Biochemist: The target is Wag31, a mycobacterial cell wall synthesis protein that helps organise growth at the cell poles. The patch considered here is chemically mixed: helices carrying acids, an arginine and greasy side chains, beside loops whose backbone can also hydrogen-bond. A binder has to cover the grease without leaving the charges unanswered. Here is the target sequence: MSAMSRVLTAEDVRNAEFSKPPIGKRGYDKKSVDDFLQLVARRLDGLGHLSADDVRNIGFPKPPMFQRGYDEDEVDALLDAVVATLEL
The binder is a nanobody, numbered straight along its chain, and it starts as: DVQLVESGGGLVQPGGSLRLSCAASGRNFRLQAFGWFRQAPGKAREFVVAIRFNGRTTDAVSLEGRFTISRDNAKNTVYLQINSLRPEDTAVYYCASPKEYDIDDGRRPEDYDYWGQGTLVTVSS

In silico complex, binder last:
């Protein structure tokens, strides 16, 4: 069983891709996630003031009507890895 | 684009209090940072206080804590509570927001890209 990497770079966050949510779920709004990941990438580059608690507490709205967002579990998994990285 | 509309200005007595509002639209309000600035006649625009998306604030030390910023994410509104008003607080007060969602200390007007029209506060003498 390979160990999951807990250390992320800004490049890892900028290159992250997310699936559509399962049928019947709307997911997280794509622009809201993308905007927050810009704050994350800046922090991983040593800029800004984003903390691990900020990442834990962020919430994302549903996407606009008739649109599917990002899969929630995949976004949450990336953010968990971000938290782990910021706490090292 | 972000649109910012200030309200709540007016004529007030020395020693009184006033709450200004800044209604924001056009972006994800929950992630936006905001600042309050003021400009008295013939003076440069002066930093008052800023708030980040997480509720952390930075204030001008010279204002001795008389100015408190807050936000209401449900109403997409930022507030400035002004206490112990003095005649020197007479100014046009501006709400501002940067293009970047997270800013360092936010004390300089050039850190901000979007500005409201301002609301006039006059403290009688």

Structural biologist: Everything we say about binding here, structures and outcomes alike, comes from computed predictions, not measurements. For this starting binder, the model doesn't settle on a trustworthy placement, so its early contacts can't be read.

Biochemist: Then take the first round: asparagine 54 to lysine and arginine 56 to serine in CDR2, with aspartate 102 to tyrosine in CDR3. None of the old residues has a contact we can trust. Would you expect these substitutions to help the binder engage the target?

Structural biologist: No, the prediction is that they hinder engagement, so the parent stays. The variant has no reliable placement either, so the contacts can't say why.

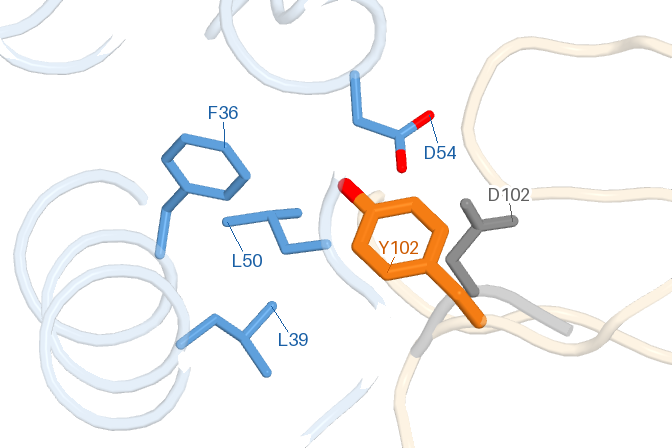
Close-up of aspartate 102 to tyrosine, with the old side chain in gray, the new one in orange and the target's Phe36, Leu39, Leu50 and Asp54 in blue. Throughout, dashed lines are the polar contacts of just the one model drawn; the text counts only contacts that most of the models share.

Biochemist: Next, arginine 56 to proline in CDR2 comes with tyrosine 101 to arginine in CDR3. Their old contacts are equally unknown. Is this variant a weaker or stronger partner for the target?

Structural biologist: Weaker, by prediction, and the parent is kept. Again no dependable pose emerges, and nothing separates the two substitutions.

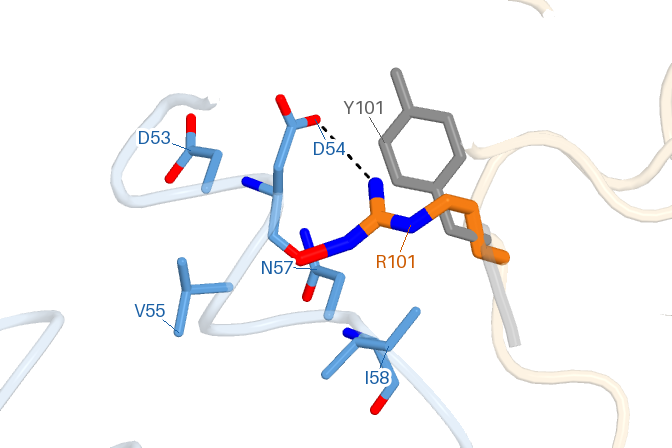
Close-up of tyrosine 101 to arginine, with the target's Asp53, Asp54, Val55, Asn57 and Ile58.

Biochemist: Now three acids: glutamine 32 to glutamate in CDR1, and aspartates 102 and 104 to glutamate in CDR3. We still can't say what the old residues touched. How does this variant stack up against the parent on binding?

Structural biologist: Ahead of it, the model predicts, so all three substitutions carry forward. The binder now has a readable placement. Glu102 lies against the target's Leu39, and its side chain hydrogen-bonds to the backbone of His49. Glu104 only grazes His49, and Glu32 has no lasting contact. Residues 102 and 104 were already acidic, so charge alone can't be the explanation; the extra length of glutamate may help, but the three changes came together.

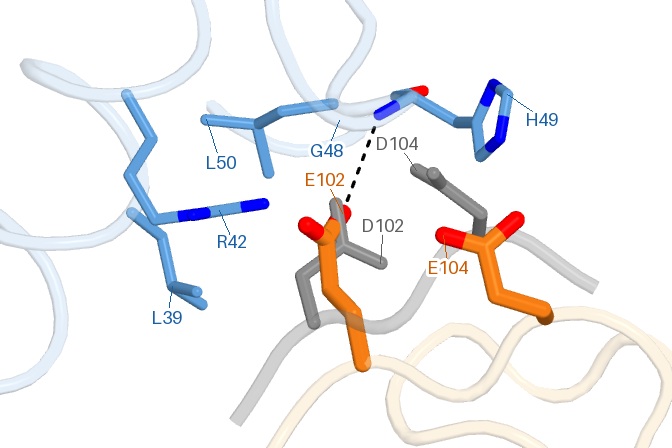
Close-up of aspartates 102 and 104 to glutamate, with the target's Leu39, Arg42, Gly48, His49 and Leu50.

Biochemist: Further along CDR3, proline 109 goes to glutamate and aspartate 113 to alanine. Neither old residue holds a steady contact with the target. After these substitutions, does the binder bind more or less avidly?

Structural biologist: More avidly, according to the prediction, and both are carried forward. Yet neither new residue touches the target. The visible gain is elsewhere: the binder's Arg30 now rests against Ile58. The contacts don't show how the substitutions would cause that.

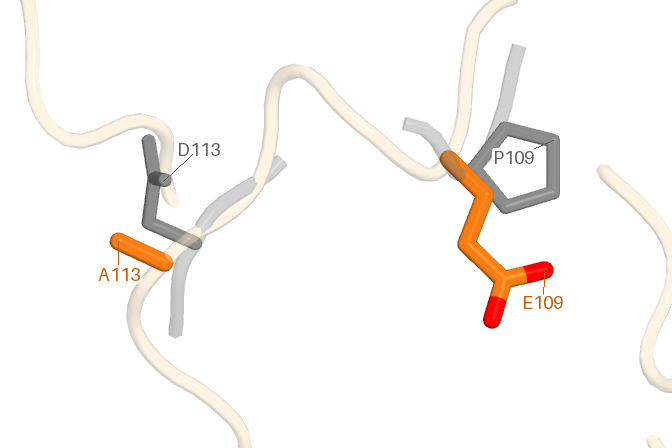
Close-up of proline 109 to glutamate and aspartate 113 to alanine, with no target residue near enough to be drawn.

Biochemist: Now leucine 31 to alanine, arginine 52 to tyrosine and glutamate 102 to glycine. In the parent, Leu31 nestles against the target's Asp35, Phe36 and Leu39, while Arg52 just brushes His49. Glu102 covers Leu39, pairs with the oppositely charged Arg42 and hydrogen-bonds to the backbone of His49. True or false: this variant binds less tightly than the parent?

Structural biologist: True, and by a large predicted margin; the parent stays. The placement is no longer dependable. A likely reason is that alanine offers far less greasy surface than leucine and glycine has no acid for Arg42, though the three losses can't be separated.

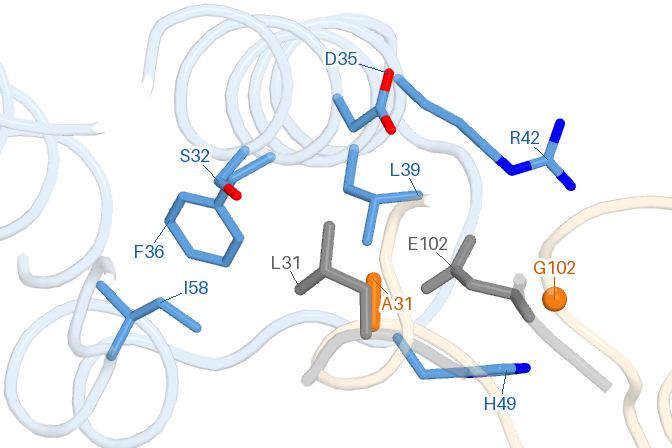
Close-up of leucine 31 to alanine and glutamate 102 to glycine, with the target's Asp35, Phe36, Leu39, Arg42 and His49 among the residues drawn.

Biochemist: Here is a statement to test: leucine 31 to histidine, phenylalanine 53 to tryptophan and tyrosine 101 to phenylalanine would together impair recognition of the target. The old Phe53 covers Leu50 and Asp54, and Tyr101 sits on Asp35 and Leu39 with a hydrogen bond to Asp35.

Structural biologist: That holds: recognition is predicted to be badly impaired, and the parent is retained. No trustworthy pose remains. Phenylalanine 101 keeps the ring but lacks the hydroxyl, so it can't remake the bond to Asp35. That may contribute, but so may the other two.

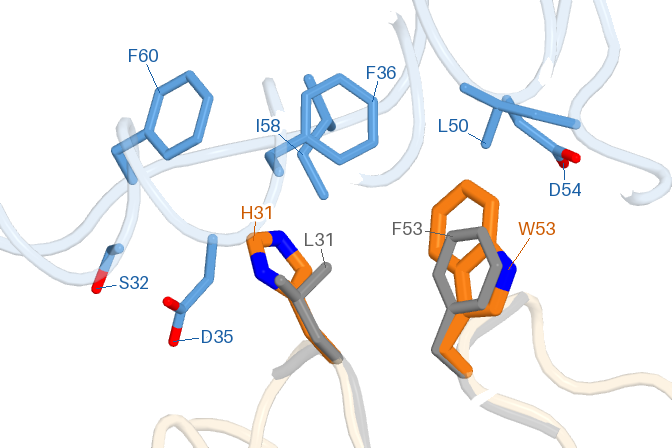
Close-up of phenylalanine 53 to tryptophan and leucine 31 to histidine, with the target's Asp35, Phe36, Leu50 and Asp54 among the residues drawn.

Biochemist: What about arginine 30 to asparagine, leucine 31 to phenylalanine and glutamate 102 to asparagine? Arg30 lies on Ile58; Leu31 and Glu102 have the contacts already described. Would you expect this set to help engagement?

Structural biologist: No, it is predicted to hinder engagement severely, so the parent stands. The contacts can't be read in the variant. Asparagine is polar but uncharged, so it can't replace Glu102's salt bridge with Arg42, which is one plausible cost among three changes.

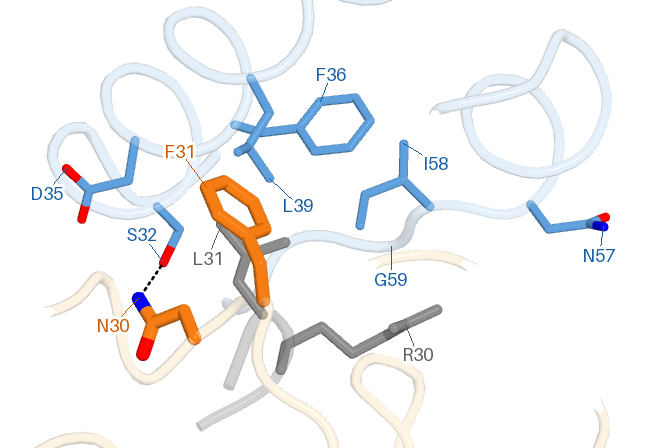
Close-up of leucine 31 to phenylalanine and arginine 30 to asparagine, with the target's Asp35, Phe36, Leu39, Ile58 and Gly59 among the residues drawn.

Biochemist: Arginine 30 goes to glycine, aspartate 111 to glutamate, and alanine 113 back to aspartate. Only Arg30 touches the target beforehand, at Ile58. Is this variant a weaker or stronger partner?

Structural biologist: Much weaker, by prediction, and none of it is kept. This time the placement is still readable, and all three new residues lack a steady contact. Glycine has no side chain to cover Ile58, which probably matters, but the return of Asp113 could also contribute.

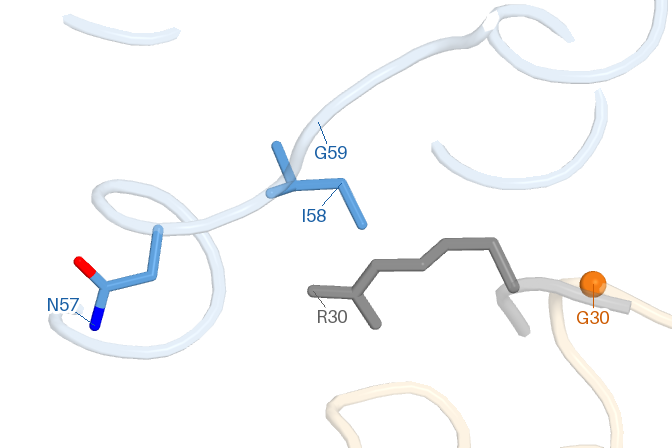
Close-up of arginine 30 to glycine, with the target's Asn57, Ile58 and Gly59.

Biochemist: Asparagine 28 to aspartate is paired with glutamate 102 to aspartate. Asn28 hydrogen-bonds to the target's Asp35, and Glu102 still spans Leu39, Arg42 and the His49 backbone. How does this variant stack up against the parent?

Structural biologist: Far behind it in the prediction, so the parent is unchanged. The pose becomes unreliable. Aspartate 28 would put a negative charge near Asp35, and like charges repel; that is a reasonable suspicion, but the shorter acid at 102 changed too.

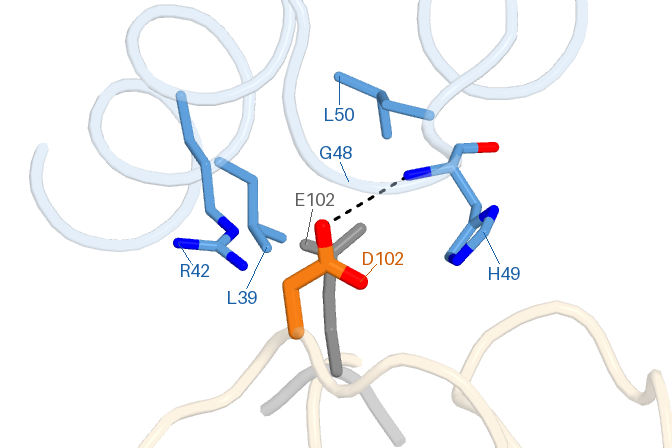
Close-up of glutamate 102 to aspartate, with the target's Leu39, Arg42, Gly48, His49 and Leu50.

Biochemist: Try the opposite charge, then: asparagine 28 to lysine, with arginine 30 and phenylalanine 53 both to valine. The old residues touch Asp35, Ile58, and the Leu50 and Asp54 pair, respectively. After that, does the binder bind more or less avidly?

Structural biologist: Far less avidly, the model suggests, and the parent remains. The variant has no clear placement. An attractive charge at 28 evidently doesn't rescue this combination. Valine is much smaller than phenylalanine and has no ring, so lost coverage around Leu50 is a possible cause.

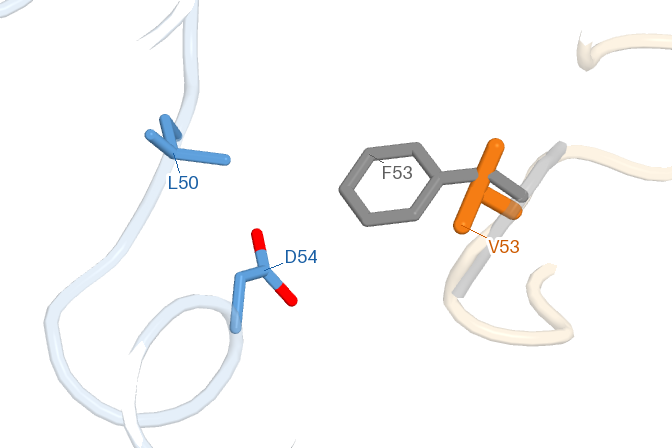
Close-up of phenylalanine 53 to valine, with the target's Leu50 and Asp54.

Biochemist: Arginine 27 to glycine, asparagine 28 to serine and tyrosine 101 to arginine come next. Arg27 has no steady contact; Asn28 and Tyr101 both hydrogen-bond to Asp35, and Tyr101 also covers Leu39. True or false: this variant binds less tightly than the parent?

Structural biologist: True, with a large predicted loss, so the parent is kept. The pose can't be trusted. Arginine could attract Asp35, but it lacks the aromatic ring that tyrosine lays on Leu39. That may be part of the cost, though the trio can't be untangled.

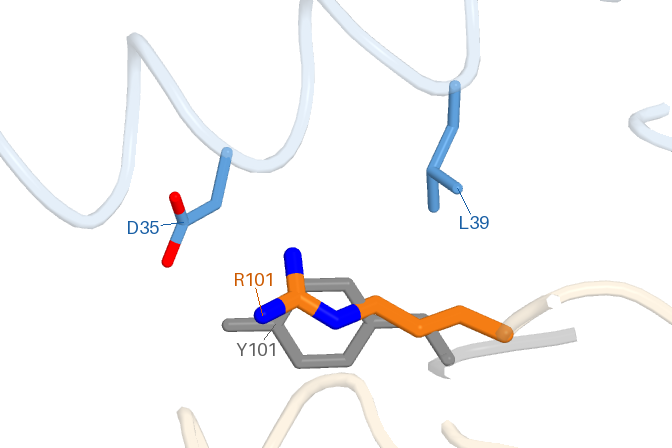
Close-up of tyrosine 101 to arginine, with the target's Asp35 and Leu39.

Biochemist: Another statement: asparagine 28 to proline with glutamate 102 to tyrosine would impair recognition. The former residues are the Asp35 partner and the acid facing Arg42.

Structural biologist: Agreed, the predicted impairment is large, and the parent holds. The model gives no firm placement. Proline's side chain can't hydrogen-bond as asparagine's does, and tyrosine brings no negative charge for Arg42. Either loss could matter.

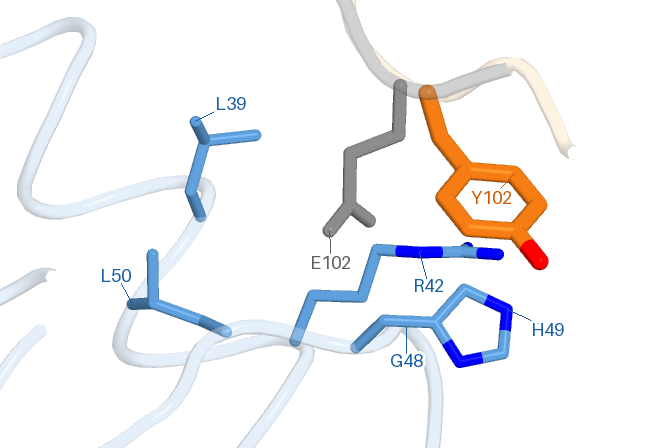
Close-up of glutamate 102 to tyrosine, with the target's Leu39, Arg42, Gly48, His49 and Leu50.

Biochemist: Three neighbours change in CDR3: glutamate 100 to tyrosine, glutamate 102 to aspartate and isoleucine 103 to leucine. Residues 100 and 103 have no steady contact beforehand; Glu102 has its familiar set. Would you expect this to help engagement?

Structural biologist: Yes, the prediction is that it helps, and all three carry forward. Tyr100 now lies on Arg42, while Asp102's side chain hydrogen-bonds to the backbone of His49 and Leu50. Leu103 merely skims Gly48 and His49. Elsewhere, Arg30 trades its packing on Ile58 for a hydrogen bond to the backbone of Gly59, Arg52 settles on His49, and Phe53 reaches Leu39. An aromatic ring on Arg42 may make up for the salt bridge lost at 102, but the gain belongs to the set.

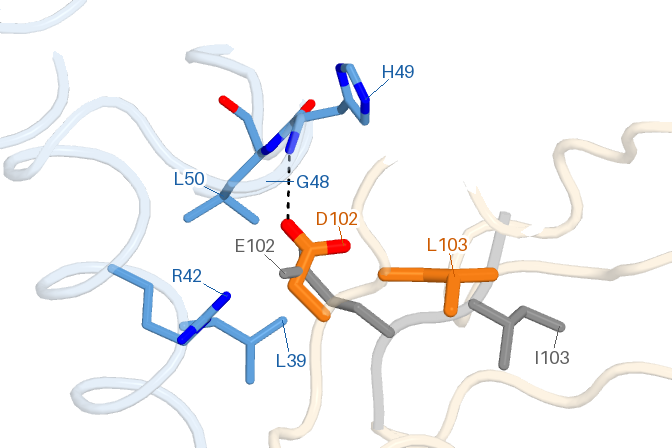
Close-up of glutamate 102 to aspartate and isoleucine 103 to leucine, with the target's Leu39, Arg42, Gly48, His49 and Leu50.

Biochemist: On that new parent, threonine 58 goes to valine in CDR2 and aspartate 111 to glutamate in CDR3. Neither old residue steadily touches the target. Is the variant a weaker or stronger partner?

Structural biologist: Stronger, by prediction, and both substitutions are kept. Val58 and Glu111 remain out of contact. Arg52's side chain gains a hydrogen bond to the backbone of His49, but the contacts don't reveal how either substitution brings that about.

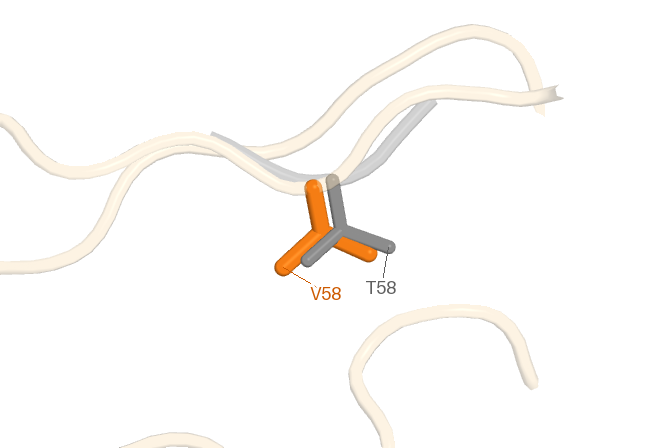
Close-up of threonine 58 to valine, with no target residue near enough to be drawn.

Biochemist: Now two alanines, replacing asparagine 28 and aspartate 102. Asn28 bonds to Asp35; Asp102 lies against Leu39 and Gly48 and hydrogen-bonds to the backbone of His49 and Leu50. How does this compare with the parent on binding?

Structural biologist: Far behind, the model predicts, so the parent stays. The placement dissolves. Alanine's side chain can't form hydrogen bonds, so both positions lose that ability; which loss weighs more is unknown.

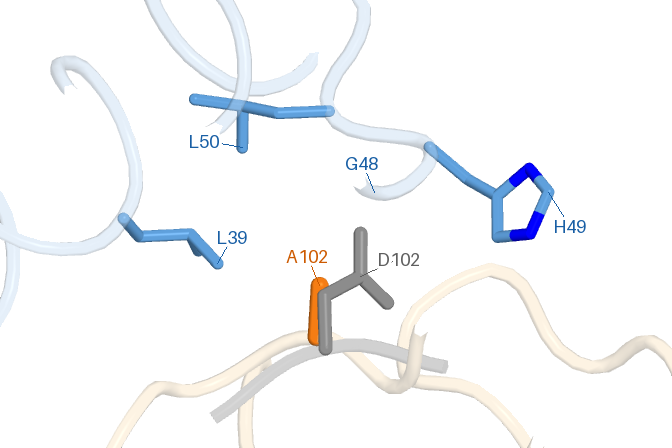
Close-up of aspartate 102 to alanine, with the target's Leu39, Gly48, His49 and Leu50.

Biochemist: Asparagine 28 to alanine appears again, with tyrosine 100 to aspartate and glutamate 104 to methionine. Tyr100 covers Arg42. Glu104 forms a salt bridge with Arg42, lies on Leu47, and hydrogen-bonds through its side chain to the Gly48 backbone and through its own backbone to His49. Does binding become more or less avid?

Structural biologist: Much less avid in the prediction, and the parent is retained. No dependable pose survives. Methionine is greasy but uncharged, so it can't keep Glu104's salt bridge; that is a likely cost, shared with two other changes.

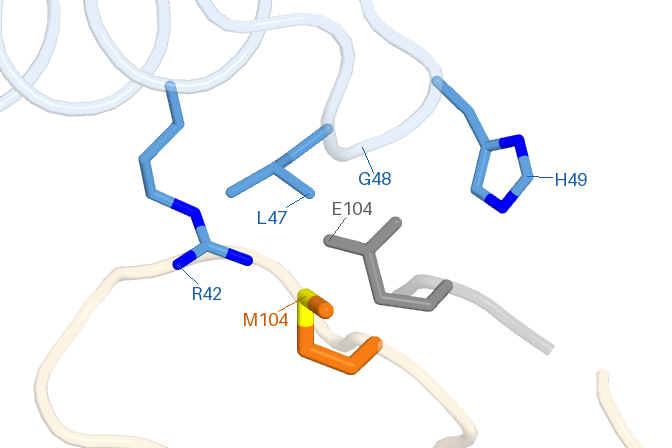
Close-up of glutamate 104 to methionine, with the target's Arg42, Leu47, Gly48 and His49.

Biochemist: Consider asparagine 28 to aspartate with tyrosine 101 to tryptophan. Asn28 bonds to Asp35, as does Tyr101, which also covers Asp35, Gln38 and Leu39. True or false: this variant binds less tightly than the parent?

Structural biologist: True, by prediction, though the drop is not among the large ones. The parent stays. The pose remains readable: Asp28 only skirts Ser32 and Asp35, while Trp101 covers Asp35 and hydrogen-bonds to Gln38. Both hydrogen bonds to Asp35 are gone, and an added acid beside it may repel. The pair can't be split.

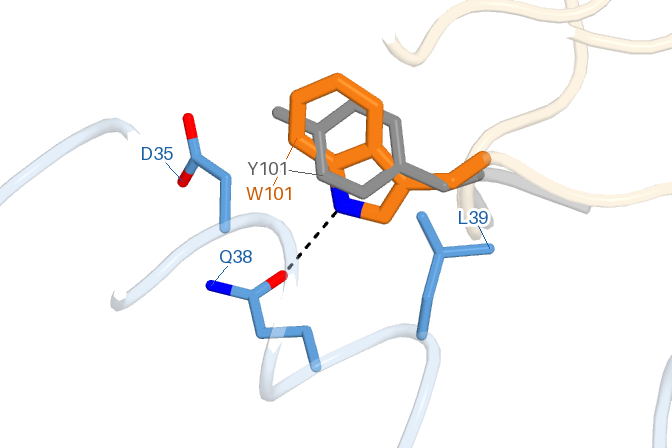
Close-up of tyrosine 101 to tryptophan, with the target's Asp35, Gln38 and Leu39.

Biochemist: So which design stands as the overall best?

Structural biologist: The parent formed when valine 58 and glutamate 111 were added. It is predicted to be far better than the start, with a confidently modelled interface. Position 102 is back to its original aspartate, now among changed neighbours. The sequence is: DVQLVESGGGLVQPGGSLRLSCAASGRNFRLEAFGWFRQAPGKAREFVVAIRFNGRTVDAVSLEGRFTISRDNAKNTVYLQINSLRPEDTAVYYCASPKYYDLEDGRREEEYAYWGQGTLVTVSS

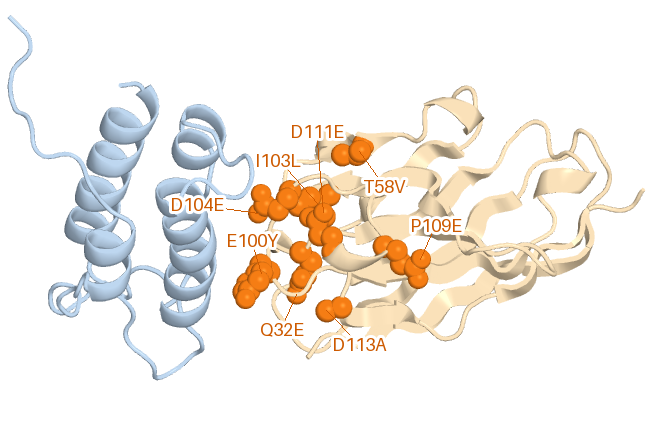
The whole final complex, with the target in pale blue, the binder in pale orange and the side chains that differ from the start as orange spheres.

Biochemist: What, then, does this target want from a binder?

Structural biologist: The predictions favor three groups of contacts. Around the target's Asp35, they favor asparagine at 28 and tyrosine at 101: polar groups that hydrogen-bond to the acid, with a ring that also covers Leu39. Every replacement tried at either position ranks worse, but always in company.

Around Arg42 and the 47 to 50 loop, they favor glutamate at 104, an aromatic at 100 and an acid at 102. Glutamate and aspartate at 102 each appear in improved designs, so the neighbours matter; glycine, asparagine, tyrosine and alanine there all come with losses.

Biochemist: And the greasy side?

Structural biologist: Leucine at 31 lies on Asp35 and Phe36, and phenylalanine at 53 covers Leu39, Leu50 and Asp54. Arginine at 30 reaches the Gly59 backbone, and arginine at 52 pairs with Asp54 and bonds to the His49 backbone. Asn54 also hydrogen-bonds to Asp54. The predictions advise against trimming or swapping these contact residues casually, though no single replacement was isolated.

Biochemist: Yet some helpful rounds change residues that touch nothing.

Structural biologist: Yes, at 109 and 113, then at 58 and 111. Those positions merit attention too, but their benefit is a prediction without a contact-level explanation.